Fitting a minibinder to the spore protease YyaC

How does a small protein take hold of a surface made largely of proline, alanine, valine and leucine? Such side chains offer no charges to pair with, so a partner must match their shape or reach the polar backbone between them. That is the problem at this site on YyaC, a spore protease from Paenibacillus. Nothing here has been tested at the bench: every structure and every effect on binding is a model's prediction.

The target sequence is: MERLYTVDGEGLKRELLDLRGKINGRPITFLCIGTDRSTGDALGPLVGTALSNAGYERVIGTLASPCDANTLPAWMTELAAVPAGAEAVVAIDAALGRPESVGRFQVTHVPMLPGASMGRNLPPVGDYGIAGIVNGNGIKSYAILQNTSLHRVMTMADTIVHAITAAFPR

Our starting binder, 65 residues long, is: MTPEEFVEYAYNHLKDQDLTEEQLRKRFKTYFLAYEYYYGIDNGGLDKDELFDILFERLLERLRQ

Predicted complex (target, then binder):
């Protein structure tokens, strides 16, 4: 199962180059899921802000305008109106995982279940996914996310942005 | 999960949306691909495309009720 692998930053770039082949020149919308209300949830918004600052035009979810549980349904309605195959939607979200996977990434070739590792019941989104494993699993996901190292999340966001700009140049 | 559980779950999420059949198929495909991958949907020996077509028809029947 492709979802079983985690990769470091170089592996992430390699995985995104493979994904580029499947996207086959379609316009890409980056759906950056999360909020700035805890460090552990800020991965997506940090990526989205950085991509917007780098000139990517198709970005949903930034620190200034987060795509979180409250706003995601409206964005999904807008995305549903786009004809199938007219774009590729790459979803980006933080995840909790095994201790040895913290700081690593997963690329999936199926729609993402955002926040599933944190016990959230959000609808599946996108065509492909990038998950960043920001901390280890535990009983109190909310507390884990609040106490997640901001430096780690920012470093992981930079890694994702670097991989994206390498695989999907403007 | 069973096909019936999946269809009912998707129905409850899609029933109050003003979507064309094409948009509905696109949204249902998103649910199907995610849930098949992460949880598995019992297929009774059908391949993924055959299962999808059958379940989408069941969704449409459910929406007409």
């Amino acid at each position: 199962m492709e979802r079983l692998y985690t990769v470091d930053g170089e592996g992430l770039k390699r995985e995104l180059l493979d994904l580029r082949g499947k996207i086959n020149g379609r316009p890409i919308t980056f759906l950056c899921i999360g909020t700035d209300r805890s460090t552990g949830d800020a991965l997506g918004p940090l990526v989205g802000t950085a991509l917007s600052n780098a000139g990517y035009e198709r970005v949903i979810g930034t620190l200034a305008s987060p795509c979180d549980a409250n706003t995601l349904p409206a964005w999904m309605t807008e995305l549903a109106a786009v004809p199938a195959g007219a774009e590729a939607v790459v979803a980006i979200d933080a995840a909790l995982g095994r201790p040895e996977s913290v700081g690593r990434f997963q690329v999936t070739h199926v729609p993402m279940l955002p926040g599933a590792s944190m016990g959230r019941n959000l609808p599946p989104v996108g065509d492909y996914g990038i998950a960043g494993i920001v901390n280890g699993n535990g009983i109190k996901s909310y507390a884990i996310l609040q106490n997640t190292s901001l430096h780690r999340v920012m470093t992981m966001a930079d890694t994702i942005v670097h991989a994206i700009t390498a695989a999907f140049p403007r | 999960m069973t096909p019936e559980e999946f269809v009912e779950y998707a129905y409850n999420h899609l029933k109050d949306q003003d979507l064309t059949e094409e948009q509905l198929r696109k949204r249902f495909k998103t649910y199907f691909l995610a849930y098949e991958y992460y949880y598995g949907i019992d297929n009774g020996g059908l391949d993924k495309d055959e299962l999808f077509d059958i379940l989408f028809e069941r969704l449409l029947e459910r929406l007409r009720q």

The binder lays its second helix across the target. Near one end, its Lys26 hydrogen bonds to the backbone of target Leu79 and Val82. In the middle, its Thr30 and Ala34 rest on target Pro111 and Pro124, and further along its tyrosines meet target Val110 and Leu113. Each candidate makes two swaps in the working design, the best so far, and is compared with it.

We begin with leucine 19 to glutamate and tyrosine 38 to arginine. This candidate is predicted to bind more weakly. The binder's loop residue Leu19 only grazes target Ala80, while its Tyr38 lies on target Val110 and Leu113. Charges plausibly suit neither nonpolar spot, but the candidate has no reliable placement from which to read new contacts.

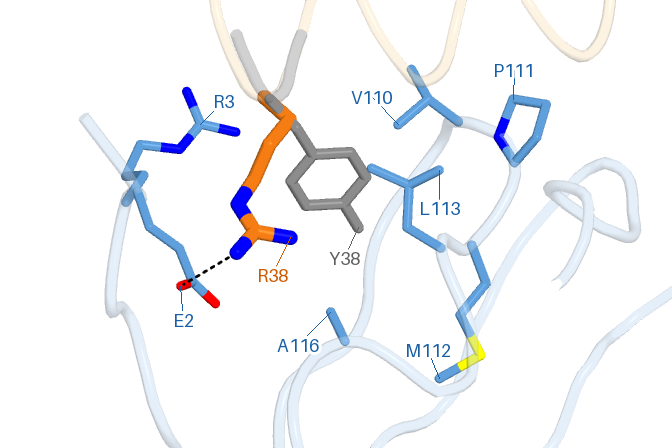
Tyrosine 38 to arginine near target Val110, Pro111 and Leu113, with the old side chain gray, the new one orange and target residues blue. Only one of the repeated predictions is pictured each time, with dashes for its possible hydrogen bonds; the description keeps to bonds found in a majority of the models.

Next come tyrosine 31 to glutamate and tyrosine 38 to histidine, which are expected to reduce affinity sharply. The binder's Tyr31 normally covers target Pro124, and aromatic faces pair well with proline rings. Glutamate offers no such face, and histidine is smaller and more polar than tyrosine. Either could matter, as the docking is again uncertain.

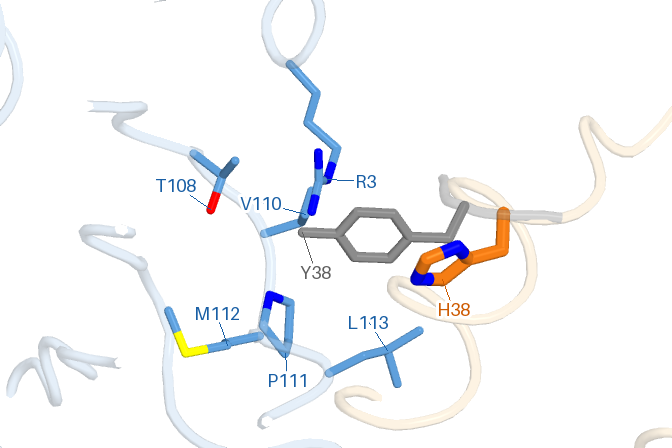
Tyrosine 38 to histidine, overlaid on the earlier pose, beside target Val110, Pro111 and Leu113.

With glutamine 23 to phenylalanine and tyrosine 38 to leucine, the binder is predicted to bind much more weakly. Its Gln23, early in the second helix, had rested against target Ala81. Both replacements are hydrophobic, yet no dependable pose emerges, which suggests that shape matters as well as greasiness.

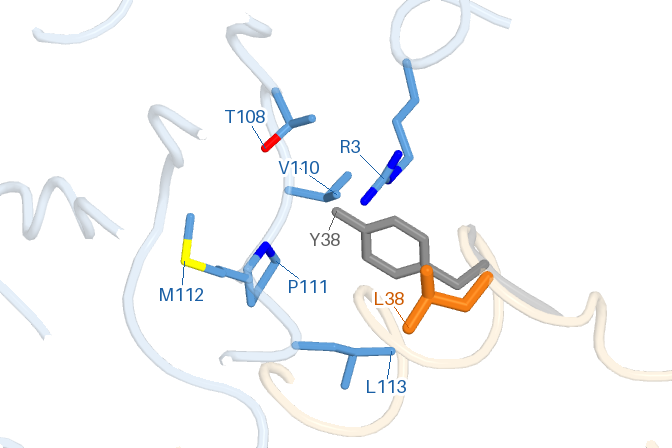
Tyrosine 38 to leucine, overlaid on the earlier pose, beside target Val110, Pro111 and Leu113.

Now take leucine 33 to alanine with tyrosine 38 to phenylalanine. The pair is expected to reduce affinity. The binder's Ala33 still touches target Pro111, and its Phe38 still meets target Val110 and Leu113. Smaller side chains may cover less surface, but the unchanged partners leave the decline unexplained.

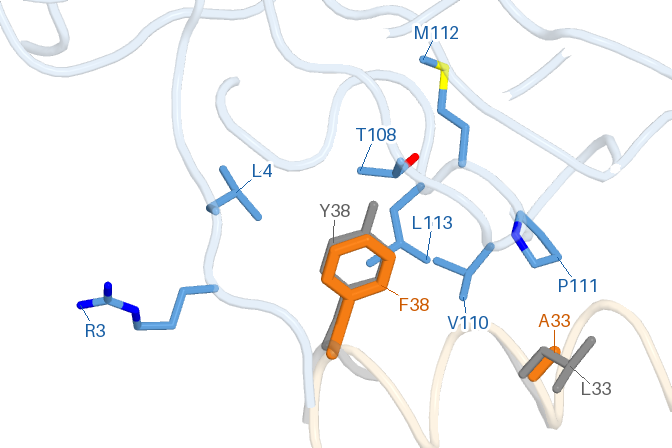
Tyrosine 38 to phenylalanine and leucine 33 to alanine, with target Val110, Pro111 and Leu113.

Tyrosine 31 to isoleucine and tyrosine 37 to isoleucine give a candidate predicted to bind far more weakly. The binder's Tyr31 had lain on target Pro124, and its Tyr37 on target Met1 and Val110. Short, branched isoleucine may be a poor stand-in for these flat rings, though the new complex is too uncertain to show it.

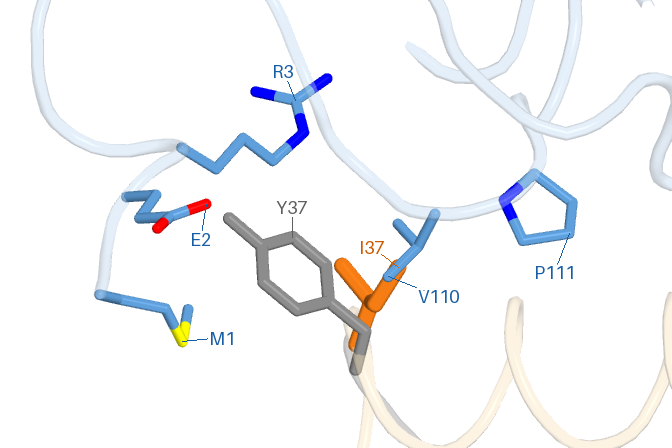
Tyrosine 37 to isoleucine, overlaid on the earlier pose, near target Met1, Glu2 and Val110.

Leucine 19 to valine, together with lysine 26 to methionine, is expected to reduce affinity. Methionine has much of lysine's length but no amino group to donate hydrogen bonds to the backbone of target Leu79 and Val82. That seems a likelier cost than trimming a residue that merely brushes target Ala80, but there is no trustworthy pose to check.

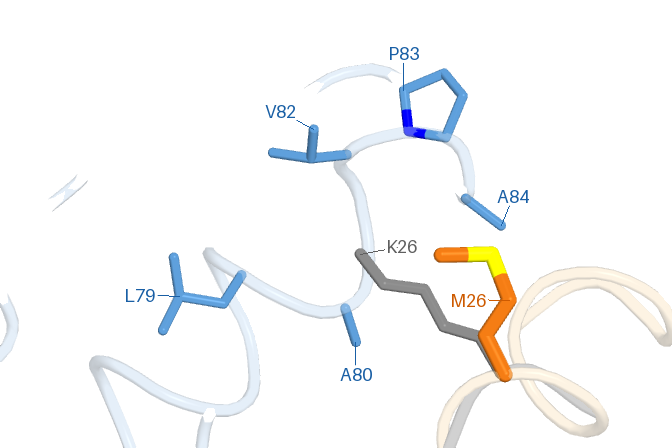
Lysine 26 to methionine, overlaid on the earlier pose, near target Leu79, Ala80 and Val82.

When we swap arginine 27 to tyrosine and tyrosine 37 to threonine, the binder is predicted to bind much more weakly. Its Arg27 had leaned on target Met76 and Ala80, where a rigid ring may fit awkwardly. Threonine, meanwhile, may be too short to cover target Met1 and Val110. The placement is unresolved, so both ideas remain inferences.

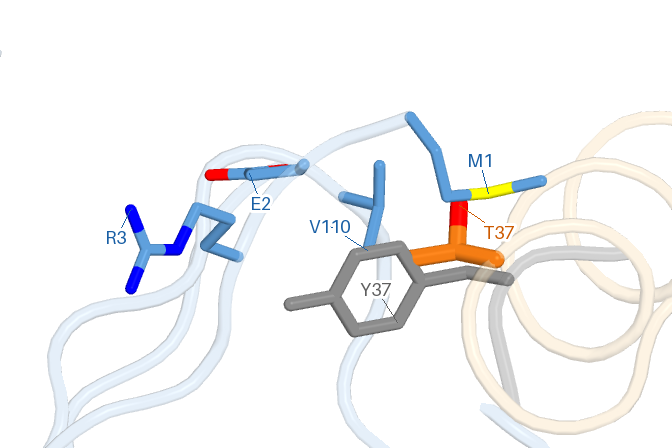
Tyrosine 37 to threonine, with target Met1, Glu2, Arg3 and Val110.

Consider tyrosine 31 to phenylalanine with tyrosine 38 to tryptophan. This candidate is predicted to bind more tightly, and it becomes the working design. The binder's Phe31 keeps target Pro124 and adds Pro123. Its Trp38 retains target Val110 and Leu113, reaches Thr108 on a strand, and hydrogen bonds to the backbone of Pro111. Tryptophan's broad ring system and NH donor seem suited to a nonpolar patch with an accessible carbonyl, although the two swaps share the credit.

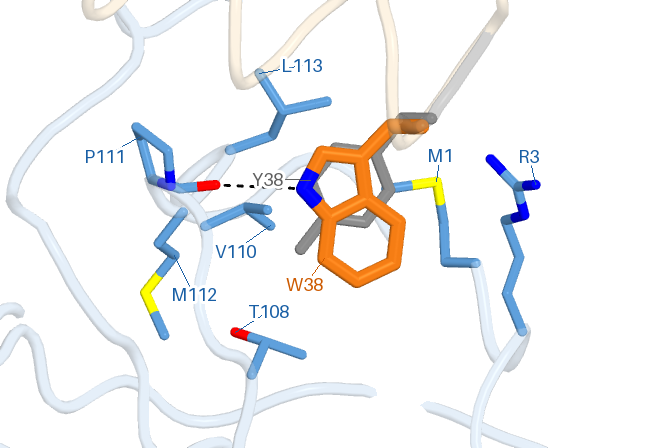
Tyrosine 38 to tryptophan among target Thr108, Val110, Pro111 and Leu113.

On that background, arginine 27 to valine and tyrosine 39 to phenylalanine are expected to enhance affinity, and both are carried forward. In the preceding design, the binder's Arg27 touches target Met76 and Ala80 and hydrogen bonds to the backbone of Pro124; Val27 keeps only Ala80. The binder's Phe39 stays on target Leu113, and its Leu19 newly meets target Thr77. Perhaps compact valine lets the neighboring loop settle closer, making up for the lost hydrogen bond.

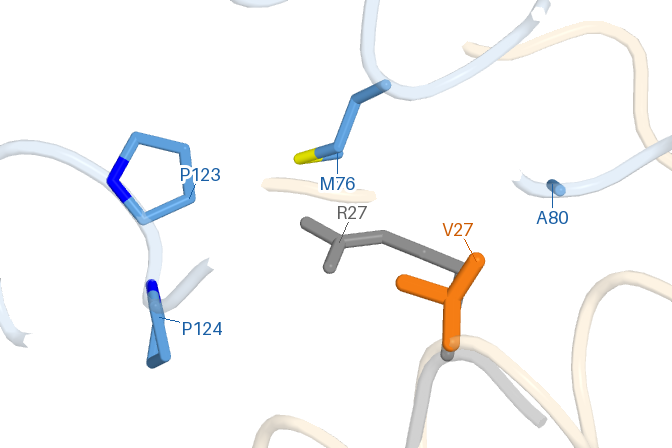
Arginine 27 to valine, with target Met76, Ala80, Pro123 and Pro124.

We then try phenylalanine 31 to tyrosine and isoleucine 54 to valine, and the result is predicted to bind more weakly. The binder's ring at 31 still covers target Pro123 and Pro124, while position 54, in the third helix, has no lasting target contact either way. The losses lie elsewhere: binder Gln17 loses a hydrogen bond to target Thr77, Leu19 leaves that same residue, and Gln23 leaves target Ala80. The restored hydroxyl or altered packing within the binder might shift its seating.

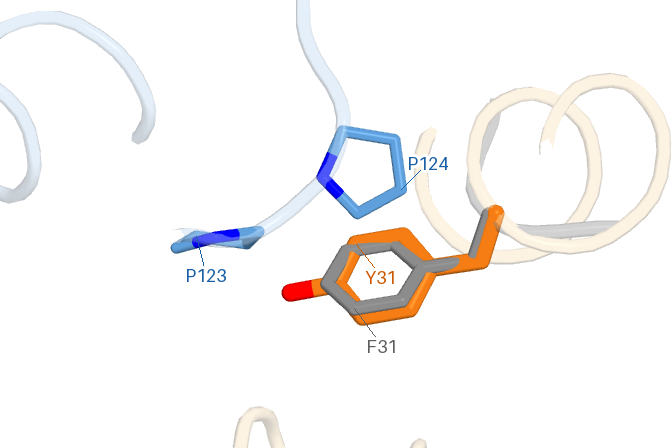
Phenylalanine 31 to tyrosine beside target Pro123 and Pro124.

Tyrosine 9 to asparagine, paired with tyrosine 35 to isoleucine, is expected to reduce affinity greatly. The binder's Tyr9, in the first helix, had hydrogen bonded to the backbone of target Leu122 and touched Pro124, while its Tyr35 spanned target Leu113 and Pro124. Now the binder sits differently, with Asn9 skimming target Ala69, Asn70 and Pro73, and Ile35 against target Ala69 and Leu72. The rings around Pro124 probably help to set its orientation.

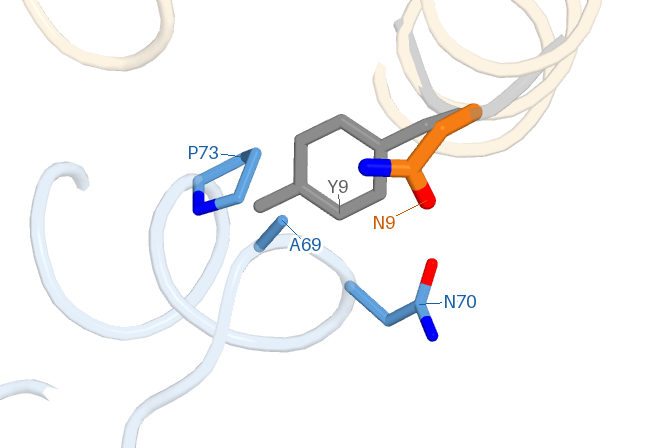
Tyrosine 9 to asparagine, with the old binder overlaid on the new pose, near target Ala69, Asn70 and Pro73.

Another candidate combines phenylalanine 31 to tyrosine with tryptophan 38 to histidine. It is predicted to bind more weakly. The binder's Trp38, here touching target Arg3 as well, gives way to a histidine that reaches only Leu113 and lacks the bond to Pro111. Its Tyr31 keeps target Pro123 and Pro124, but binder Gln17, Leu19 and Gln23 lose the same contacts as before. That recurrence points toward the shared swap at 31, without proving it.

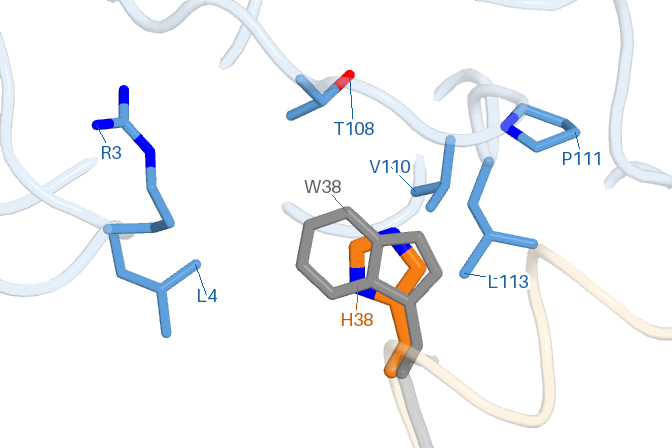
Tryptophan 38 to histidine, with target Arg3, Thr108, Val110, Pro111 and Leu113.

Swapping tyrosine 9 to phenylalanine and glutamine 17 to aspartate is expected to reduce affinity. The binder's Phe9 stays on target Pro124 but has no hydroxyl for the backbone of Leu122. Its shorter, charged Asp17 gives up the hydrogen bond to target Thr77 and only brushes that residue and Met76. A bond from the backbone of binder Tyr37 to target Arg3 also disappears. The likely trouble is that nothing replaces these interactions.

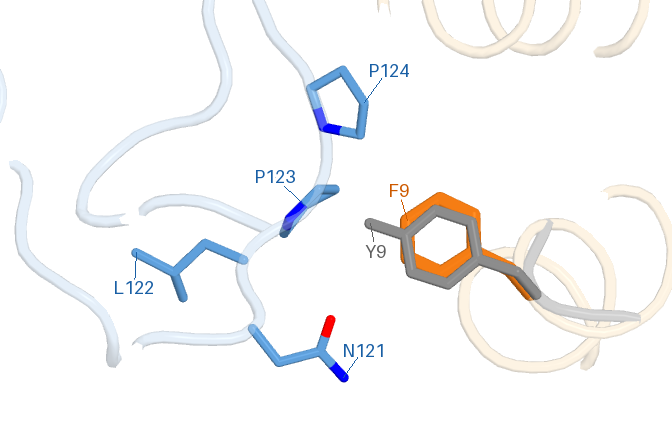
Tyrosine 9 to phenylalanine beside target Asn121, Leu122, Pro123 and Pro124.

With tyrosine 35 to asparagine and tryptophan 38 to phenylalanine, we have a candidate predicted to bind far more weakly. The binder's Asn35 leaves target Leu113 and scarcely reaches Pro124. Its Phe38 holds only target Leu113 and cannot donate the bond to Pro111, and the link from binder Tyr37 to target Arg3 goes too. Shrinking both side chains probably leaves much of this hydrophobic patch uncovered.

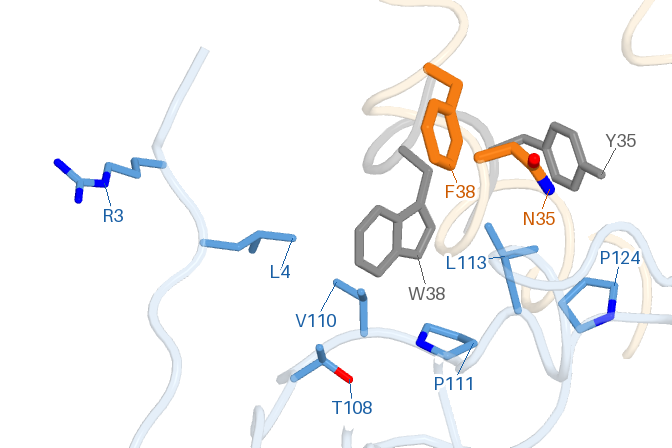
Tryptophan 38 to phenylalanine and tyrosine 35 to asparagine, with target Val110, Pro111, Leu113 and Pro124.

Back in the binder's loop, glutamine 17 to phenylalanine and leucine 19 to phenylalanine are expected to enhance affinity, and both enter the working design. Phe17 trades the hydrogen bond to target Thr77 for packing against Pro73 and Met76, while Phe19 shifts from target Thr77 to Ala80. Binder His13 gains target Asn121, and Trp38 gains target Leu4. Some contacts lapse: binder Gln23 with target Ala81, Lys26 with Ala80, and Tyr37 with Arg3. Covering the nonpolar face of the target's helix appears to outweigh these losses.

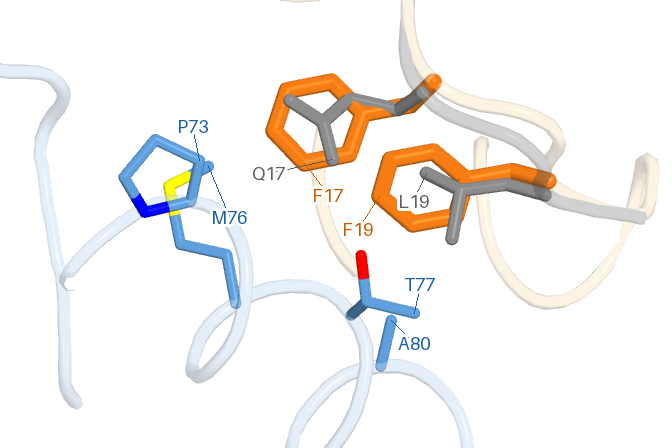
Glutamine 17 to phenylalanine and leucine 19 to phenylalanine, with target Pro73, Met76, Thr77 and Ala80.

Valine 27 to lysine and tyrosine 37 to phenylalanine yield a binder predicted to bind much more weakly. Its Lys27 still touches target Ala80, but puts a long, charged chain beside a nonpolar surface. Its Phe37 keeps target Val110 and loses Glu2, which the tyrosine had reached. Binder His13 also parts from target Leu122, and Trp38 from target Leu4. These modest changes do not fully explain so large a drop.

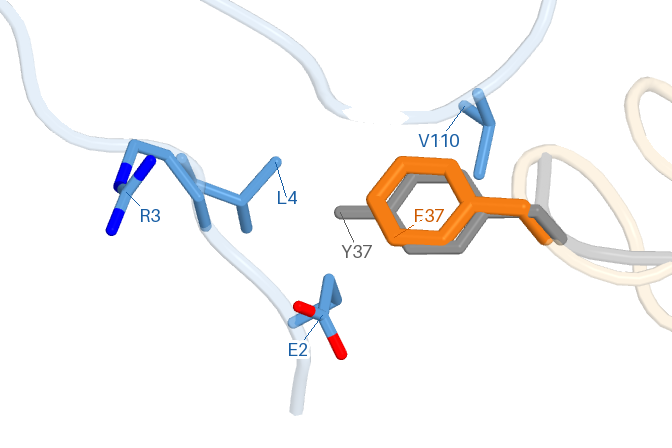
Tyrosine 37 to phenylalanine near target Glu2, Arg3, Leu4 and Val110.

The best design overall therefore carries Phe17, Phe19, Val27, Phe31, Trp38 and Phe39. It has a confidently modelled interface and is predicted to bind far more tightly than the start.

Its sequence is: MTPEEFVEYAYNHLKDFDFTEEQLRKVFKTFFLAYEYWFGIDNGGLDKDELFDILFERLLERLRQ

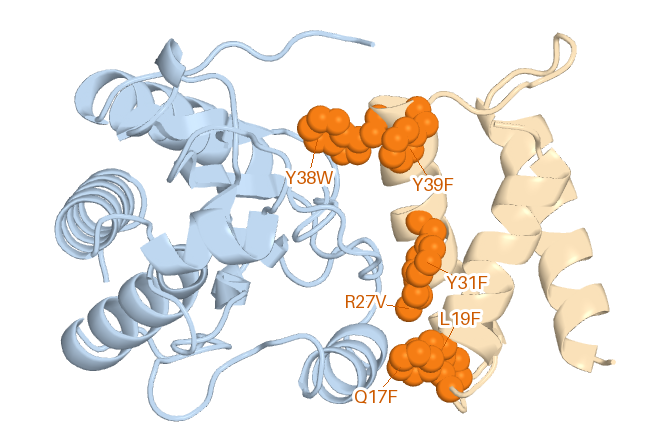
The final complex, with the target pale blue, the binder pale orange and side chains that differ from the start as orange spheres.

So what does this target want? Because swaps always come in pairs, the lessons for single positions are inferences. The predictions favor aromatic coverage: phenylalanines at binder positions 17 and 19 against target Pro73, Met76 and Ala80, Phe31 on target Pro123 and Pro124, and Tyr35 and Phe39 on target Leu113. At 38 they favor tryptophan, which combines broad packing with a hydrogen bond to the backbone of target Pro111.

They also favor keeping the binder's Lys26 as a donor to the target backbone, Tyr9 beside target Pro124, and Tyr37 over target Glu2 and Val110. Compact Val27 appears to suit target Ala80, while the small Thr30 and Ala34, never varied, lie against the target's prolines at the center. What the predictions discourage is introducing charge on the nonpolar patches, replacing the rings at 9, 31, 35 and 37 with shorter side chains, or settling for anything smaller than tryptophan at 38.